Editing a nanobody against a Knr4/Smi1-like domain

The starting design is a nanobody that lays CDR1 and CDR3 along an acidic, partly aromatic helical surface of its target, a Knr4/Smi1-like domain-containing protein. All structures and binding effects here come from computation, not measurement.

Target: MEPALCEAEVASAEEELGISLPSAYRTFLLEVGAGGAGAHYGIFPLRHDKEGWHWDEGRSYRSDNTLLAQAFPSAAERTRRQEELNAREPAEQDFPDHRSYLAAFHAWDDEWEQLDASMTAGAIHLSHQGCGYFTWLVVNGPERDTLFTDPRAADRTLEPLTAGPHRVDFGGWYLSQLTRATSEAQRGPRQLASRRRVRE

Starting nanobody: EVQLVESGGGLVQPGRSLTLSCAASGSLPRLRKMGWYRQAPGKQRELVAAIEDDETEYADSVKGRFTISRDNAKNSIYLQMNSLRPEDTALYYCARIFGFFPMAKYWGQGTQVTVSS

Predicted starting complex, target first:
């Protein structure tokens, strides 16, 4: 676990990033630690260096801090954005030659990276859950203070994290990770080694 | 429409090698970002290796043993699998990766790799 941050550091991060952190996560940073190793791959640490405040995502890099101040999109909005981009796939018959078609296709292809980043606007990339699955904490928009599971590596959309009929906040999620960490540590080295796969 | 077809799977002994191939058909002569995925029975699909232009990325479990490569003239990608282990047993798929994630219409049907004594 990285050392806890002081109030001045957390306030500096909020000011620079243009956000207000959800209260349970903010308290975690002040009283428990900035992140680090834990169950599975742990919580990505909040760090400050020459590039400013950011989360250390290692090989799991997915976040774009310039998008944190935007609202986290609804499921309907995420679907609409994906459908609109997919509908603009270039068709070769619409172009005078193969070269112009390829240029259009590559430009359309490049837009997908921006689209994927936009799907998690207004959320913190909180943790890697293994096998390319991630957890996001929403900081802006109607879903603020809730978590989402990110199974996009398996060609599925972001899913709300729930306990029965109820949405899970950071505090509830963190306690569940501590329980998993205890169980994982008791299973042995082979299980721990298999959890280090990283998706880029 | 583009179709992806995997080949080269089979039954091999531990420690041996296989080369998987994935050919893209249709009018798309180069797919920018491609990947190999695998799914073992009862497990979720996972990324094994990805290639974008000249840059490659590997899952930790295969790094140093597997090599992804591309032949743009044949619109094909390959996965060289060395030092195979029983835990590499899976159905292997190739896919076109848009952004960070695969798109359903650009998956292959898969080729089985079984590593067993």
């Amino acid at each position: 676990m990285e050392p806890a941050l002081c109030e001045a550091e957390v306030a500096s991060a909020e000011e620079e990033l243009g956000i207000s952190l959800p209260s349970a996560y903010r308290t975690f940073l002040l009283e428990v630690g900035a992140g680090g190793a834990g169950a599975h791959y742990g919580i990505f640490p909040l760090r400050h260096d020459k590039e400013g405040w950011h989360w250390d995502e290692g090989r799991s890099y997915r976040s774009d801090n310039t998008l944190l101040a935007q609202a986290f999109p609804s499921a309907a909005e995420r679907t609409r954005r994906q459908e609109e981009l997919n509908a603009r796939e270039p068709a070769e018959q619409d172009f005078p030659d193969h070269r112009s078609y390829l240029a259009a296709f590559h430009a359309w292809d490049d837009e997908w990276e921006q689209l994927d980043a936009s799907m998690t606007a207004g959320a913190i990339h909180l943790s890697h859950q293994g096998c390319g699955y991630f957890t996001w904490l929403v900081v802006n928009g109607p879903e603020r203070d809730t978590l989402f599971t990110d199974p996009r590596a398996a060609d599925r959309t972001l899913e709300p994290l729930t306990a029965g009929p109820h949405r899970v906040d950071f505090g509830g999620w963190y306690l569940s990770q501590l329980t998993r960490a205890t169980s994982e540590a008791q299973r042995g080295p082979r299980q721990l080694a298999s959890r280090r796969r990283v998706r880029e | 429409e583009v179709q992806l077809v995997e080949s080269g799977g089979g039954l091999v002994q531990p420690g041996r090698s296989l080369t998987l191939s994935c050919a893209a058909s249709g009018s798309l002569p180069r797919l920018r970002k491609m990947g190999w995925y695998r799914q073992a029975p009862g497990k979720q699909r996972e990324l094994v290796a990805a290639i974008e232009d000249d840059e490659t990325e590997y899952a930790d479990s295969v790094k140093g043993r597997f090599t992804i490569s591309r032949d743009n003239a044949k619109n094909s990608i390959y996965l060289q699998m060395n030092s195979l282990r029983p835990e590499d047993t899976a159905l292997y798929y190739c896919a076109r990766i848009f952004g960070f994630f695969p798109m359903a219409k650009y998956w292959g049907q898969g080729t089985q790799v079984t590593v067993s004594s």

Numbering is sequential along each chain and follows no antibody scheme. In CDR1, L28 and P29 rest on target F105 and L102, while R32 pairs with target D110. In CDR3, R96 and K105 form salt bridges with target D109 and E89, F98 lies against target W108 and W112, and F101 reaches target D116, R152 and A153. Each step edits the baseline, meaning the best design so far.

1. Against the target, the Y106K variant is predicted to perform worse than the baseline. In CDR3, Y106 hydrogen-bonds to target E89. Lysine could in principle pair with that glutamate, but the variant has no reliable placement, which suggests that charge cannot substitute for the tyrosine. Y106 stays.

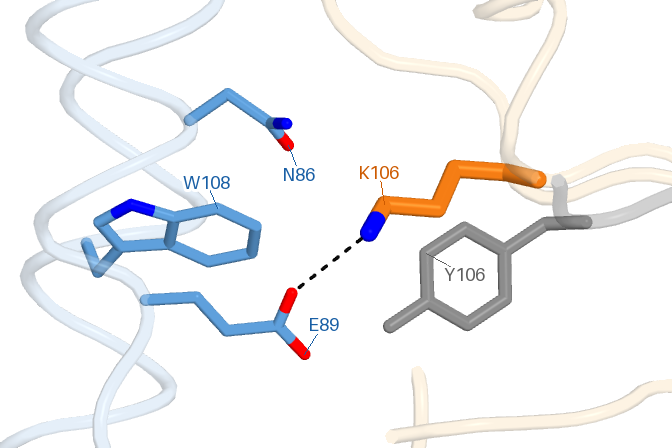
Y106K beside target N86, E89 and W108, with the old side chain gray, the new one orange and target residues blue. Here and below, any dashes link polar atoms that lie close in one sampled model; the discussion ignores those that don't recur across predictions.

2. The call for A59G is that predicted binding is flat. Neither residue at this CDR2 position keeps a steady hold on the target. Framework Q44 and R45 gain polar contacts with target R156 and D155, without evident benefit, so the edit is dropped.

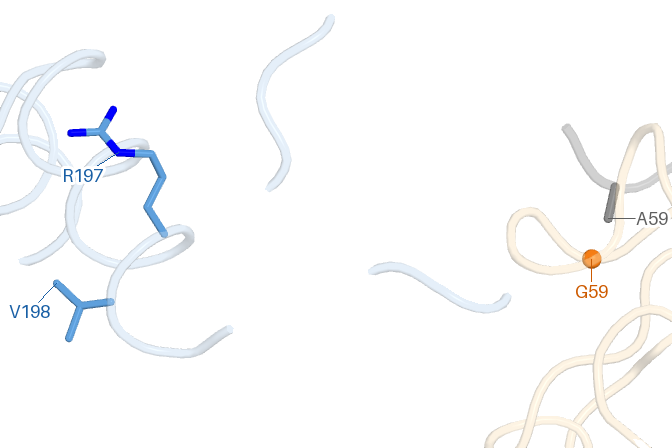
A59G with target R197 and V198.

3. Should the binder carry G99F, F101R and P102R, its affinity is expected to fall. The CDR3 tip trades the ring lying against target R152 for two positive charges, and gains bulk beside the helix. Repulsion or crowding could be responsible, but the model cannot settle on a pose. None is kept.

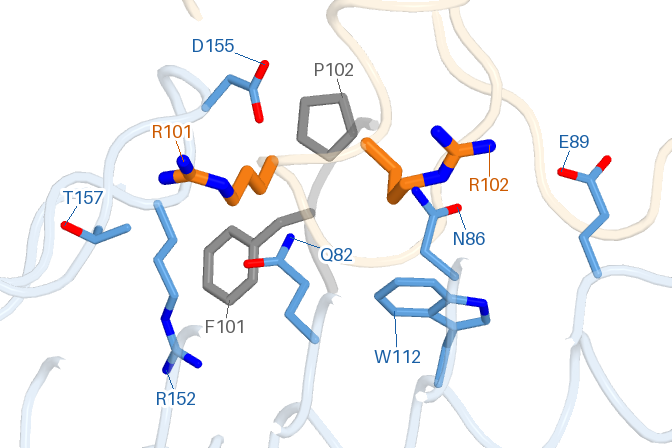
F101R and P102R overlaid on the baseline pose, with target W112, R152 and D155.

4. With L28H and G99E, we should see looser predicted binding. Histidine makes the contact with target F105 more polar, and glutamate would put an acid near target E113 and D116. Either could hurt, though the variant's position is too uncertain to tell. The baseline stands.

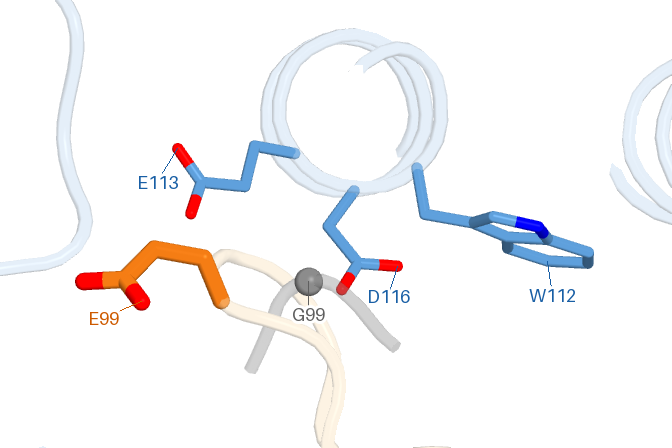
G99E overlaid on the baseline pose, with target W112, E113 and D116.

5. The R96G, G99I and F101L variant performs worse than the baseline in the prediction. It gives up the salt bridge to target D109, fills the glycine position with a branched side chain and removes a ring beside target R152. No dependable pose emerges to separate these effects, and all are discarded.

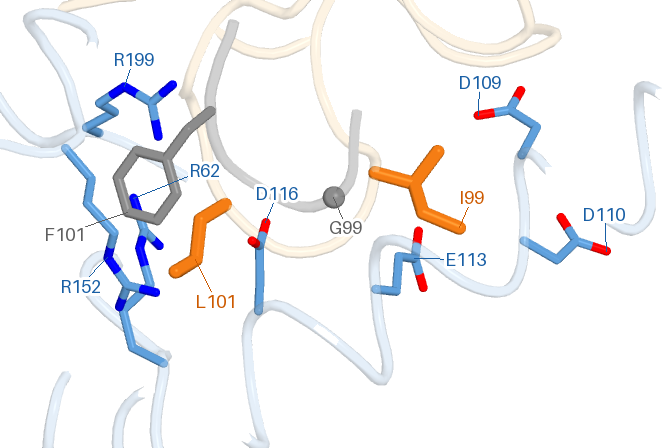
F101L and G99I overlaid on the baseline pose, with target E113, D116 and R152.

6. For E55R, F98Y and M103S, computed binding is up. Y98 still lies on target W112, but now also meets E113 and D116 and hydrogen-bonds to D109. Tyrosine plausibly suits this aromatic patch rimmed with acids. Neither R55, in CDR2, nor S103 makes a steady contact, so the methionine's packing on target W112 is lost.

The nanobody also shifts, bringing its L31, F100 and F101 onto target F105, Y61 and F134, and taking its E52 away from the like-charged target E113. No single edit can be credited, and all three enter the baseline.

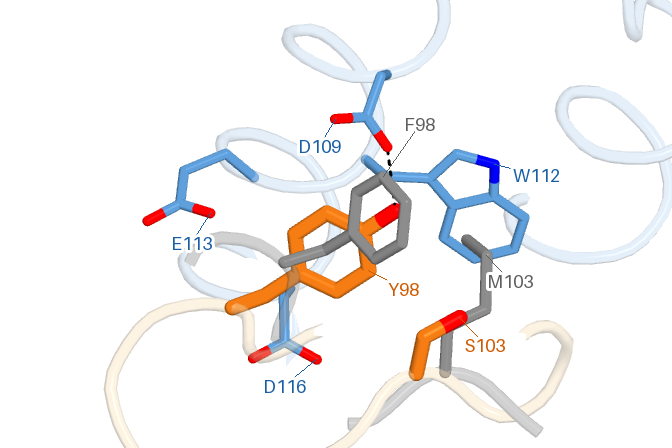
F98Y and M103S with target D109, W112, E113 and D116, the old binder overlaid on the new pose.

7. If the binder carries L31N, Y98K and G99W, its predicted affinity falls sharply. The side chains lying on target F105 and W112 are replaced, and tryptophan arrives where the binder's backbone hydrogen-bonds to target E113. Lost packing and crowding are both plausible, but there is no trustworthy pose to inspect. The baseline is unchanged.

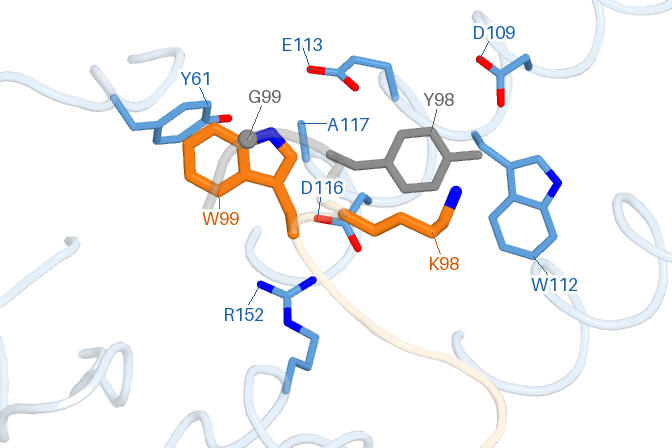
Y98K and G99W overlaid on the baseline pose, with target D109, W112 and E113.

8. Introduce F101Y and K105R, and we see tighter modelled binding. Binder Y101 keeps the ring's contacts with target F134 and R152 and adds a hydrogen bond to D150. R105 preserves lysine's links to target N86, E89 and W108 and also reaches W112, as suits a flat guanidinium group among aromatics. Although binder Y106 leaves target W108, the pair is carried forward, with the credit unresolved.

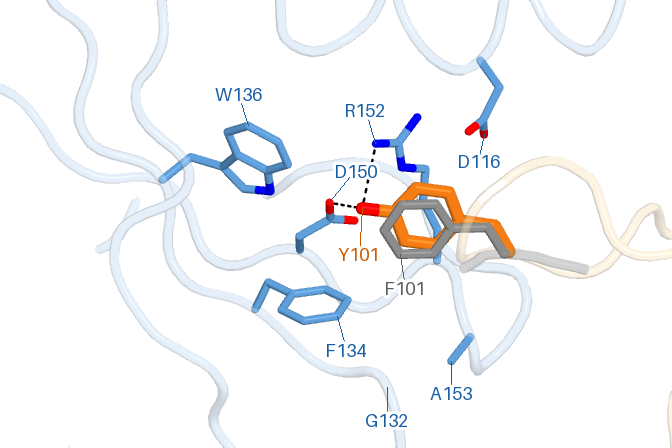
F101Y among target F134, D150 and R152.

9. The E52W, Y98R and F100Y variant is predicted to perform far worse than the baseline. It removes the salt bridge that E52 now makes with target R62, replaces the tyrosine on the helix, and adds a hydroxyl to a ring surrounded by target Y61, H125 and F134. Without a convincing pose the cause stays open, and nothing is retained.

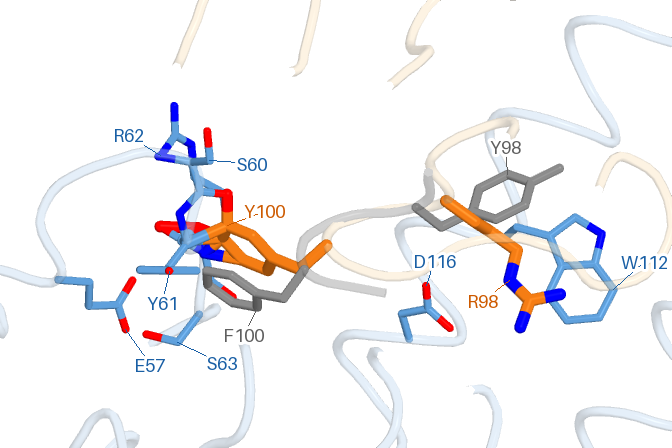
F100Y and Y98R with target Y61, R62, W112 and D116.

10. For Y101F and P102I, the prediction is essentially flat. In a shifted pose, F101 loses the hydrogen bond to target D150 but pairs its backbone with that of A153. Where proline touched target A153, I102 leans on D116 and R152. These exchanges may cancel, and the baseline stays.

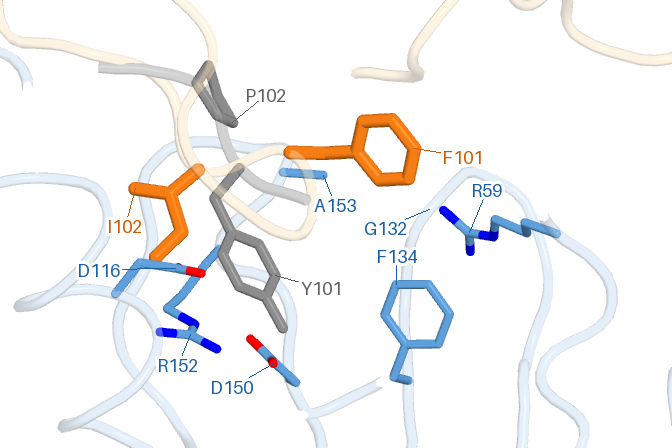
Y101F and P102I with target D116, F134, D150, R152 and A153.

11. Should the binder carry E52K, its computed affinity will drop. The CDR2 glutamate pairs with target R62, whereas lysine finds no steady partner, and binder F100 also loses touch with that arginine. This corner of the target appears to want an acid, so E52 remains.

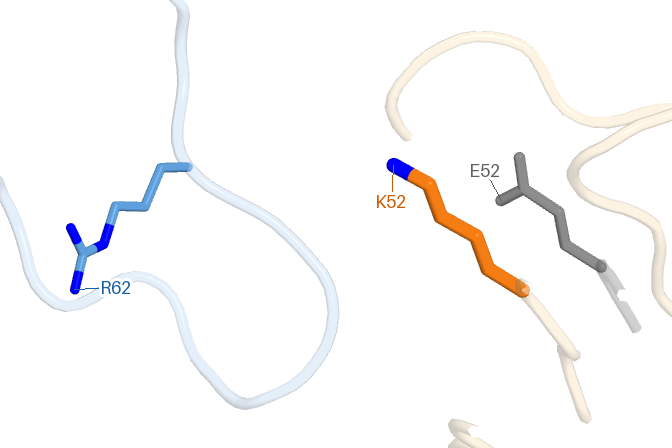
E52K beside target R62.

12. If we introduce R30L, the model gives much looser binding. This CDR1 arginine only grazes target H106, yet the leucine variant cannot be placed with confidence. Direct contacts do not explain so large a loss. R30 is kept.

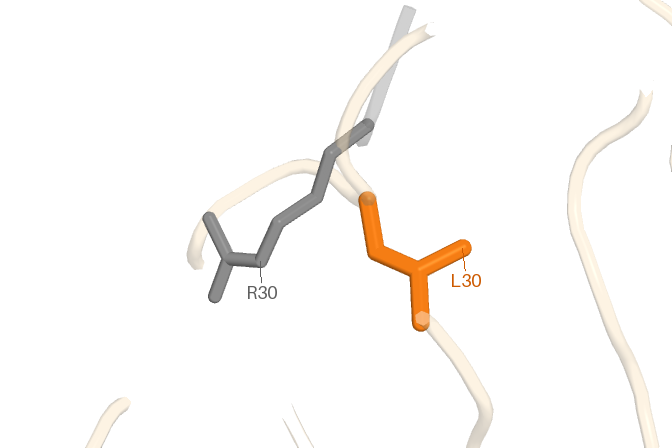
R30L, with no target residue near enough to draw.

13. Against the target, the P102G variant is predicted to perform far better than the baseline. Proline rested on target A153, while glycine merely brushes D116 and R152. The gains lie elsewhere: binder S27 hydrogen-bonds to target E92, and binder R32 and R45 settle against target E113 and A154. A more flexible CDR3 may let the whole nanobody seat better, even though its Y101 loses the bond to target D150 and its F100 leaves target R62. This becomes the baseline.

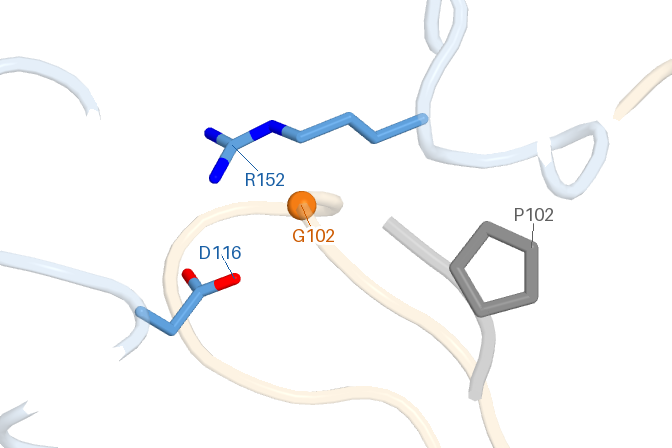
P102G with target D116 and R152, the old binder overlaid on the new pose.

14. The call for R30T is that predicted binding is down. Threonine, like arginine, scarcely reaches target H106, but binder P29, S103 and R105 lose packing on target Y101, W112 and W108. Since leucine also fared poorly, arginine may support the CDR1 conformation or attract the acidic surface from a distance. It stays.

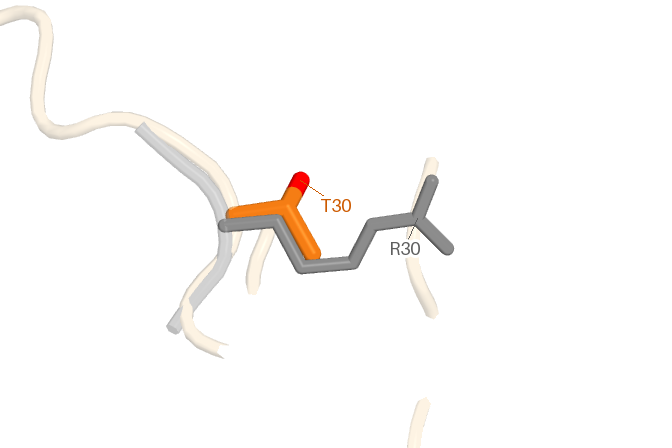
R30T, with no target residue within drawing range.

15. With G102D and S103W, affinity is expected to fall steeply. D102 gains a salt bridge to target R152 but sits close to the acids D116 and D150. W103 spreads over target W112, L115 and M119, at the cost of the hydrogen bonds that serine now makes to D116. Repulsion and lost polar bonds probably outweigh the added packing, and neither edit is adopted.

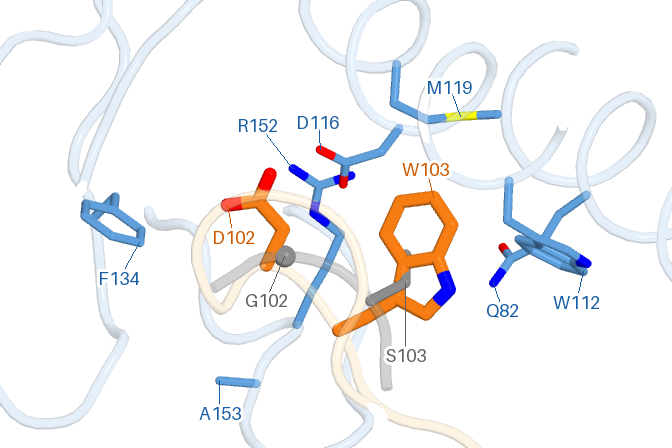
S103W and G102D with target W112, D116, M119 and R152.

16. Introducing R32E, R96A and Y98F gives much looser predicted binding, with no credible pose. The arginines formed salt bridges to target D109, D110 and E113, and the tyrosine hydrogen-bonded to D109. Stripping these acids of their partners while adding another negative charge is the likely cause. All three edits are dropped.

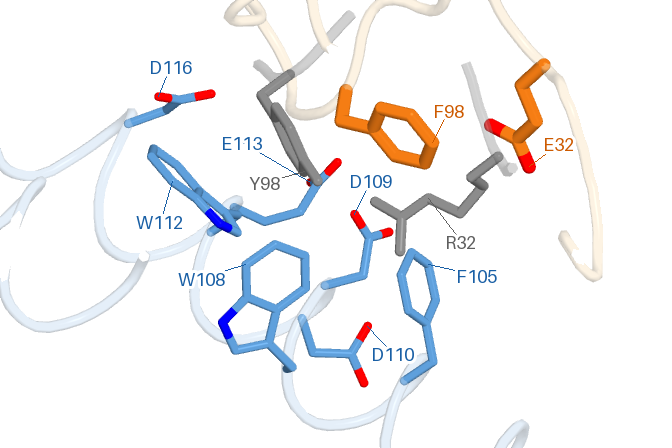
Y98F and R32E with target D109, D110, W112 and E113.

17. The G102K variant is computed to perform far worse than the baseline. Lysine touches more than glycine did, lying against target Y61, W136 and R152, but binder S27 and R32 lose their bonds to target E92 and E113. Accommodating it seems to unseat CDR1, so glycine remains.

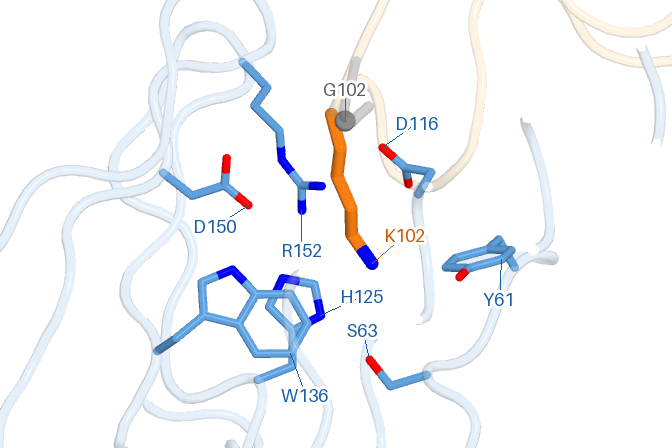
G102K among target Y61, W136 and R152.

The best design is that of step 13, carrying E55R, F98Y, F101Y, P102G, M103S and K105R. It is predicted to bind far better than the start, with a confidently modelled interface.

Final nanobody: EVQLVESGGGLVQPGRSLTLSCAASGSLPRLRKMGWYRQAPGKQRELVAAIEDDRTEYADSVKGRFTISRDNAKNSIYLQMNSLRPEDTALYYCARIYGFYGSARYWGQGTQVTVSS

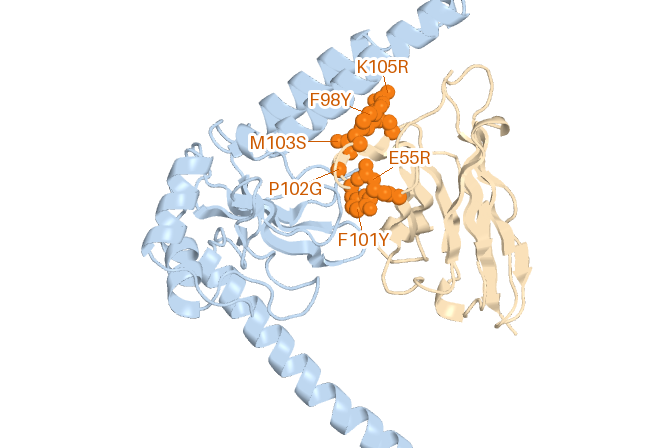
The final complex, with the target pale blue, the binder pale orange and side chains that differ from the start as orange spheres.

The predictions favor a binder that answers the target's acidic helix with positive charges and hydrogen bonds. Binder R32 and R96 cover target D109, D110 and E113, Y98 combines a bond to target D109 with packing on W112, and a small polar S103 meets target D116. Nearby, binder R105 and Y106 engage target E89. Charge has to match locally, however, since the target's R62 favors glutamate at binder position 52.

The target's aromatic patches take nonpolar partners: binder P29 and L31 on target F105, and rings at binder positions 100 and 101 against target F134. The hydrogen bond to target D150 appears dispensable.

Glycine is favored at binder position 102, the clearest gain from a single edit. Charged residues there are best avoided, as is replacing binder R30 or Y106. Binder G99 is probably worth keeping too, although it was only changed alongside other residues. Extra contacts at the CDR3 tip are a poor trade in these predictions when they come with a loosened CDR1.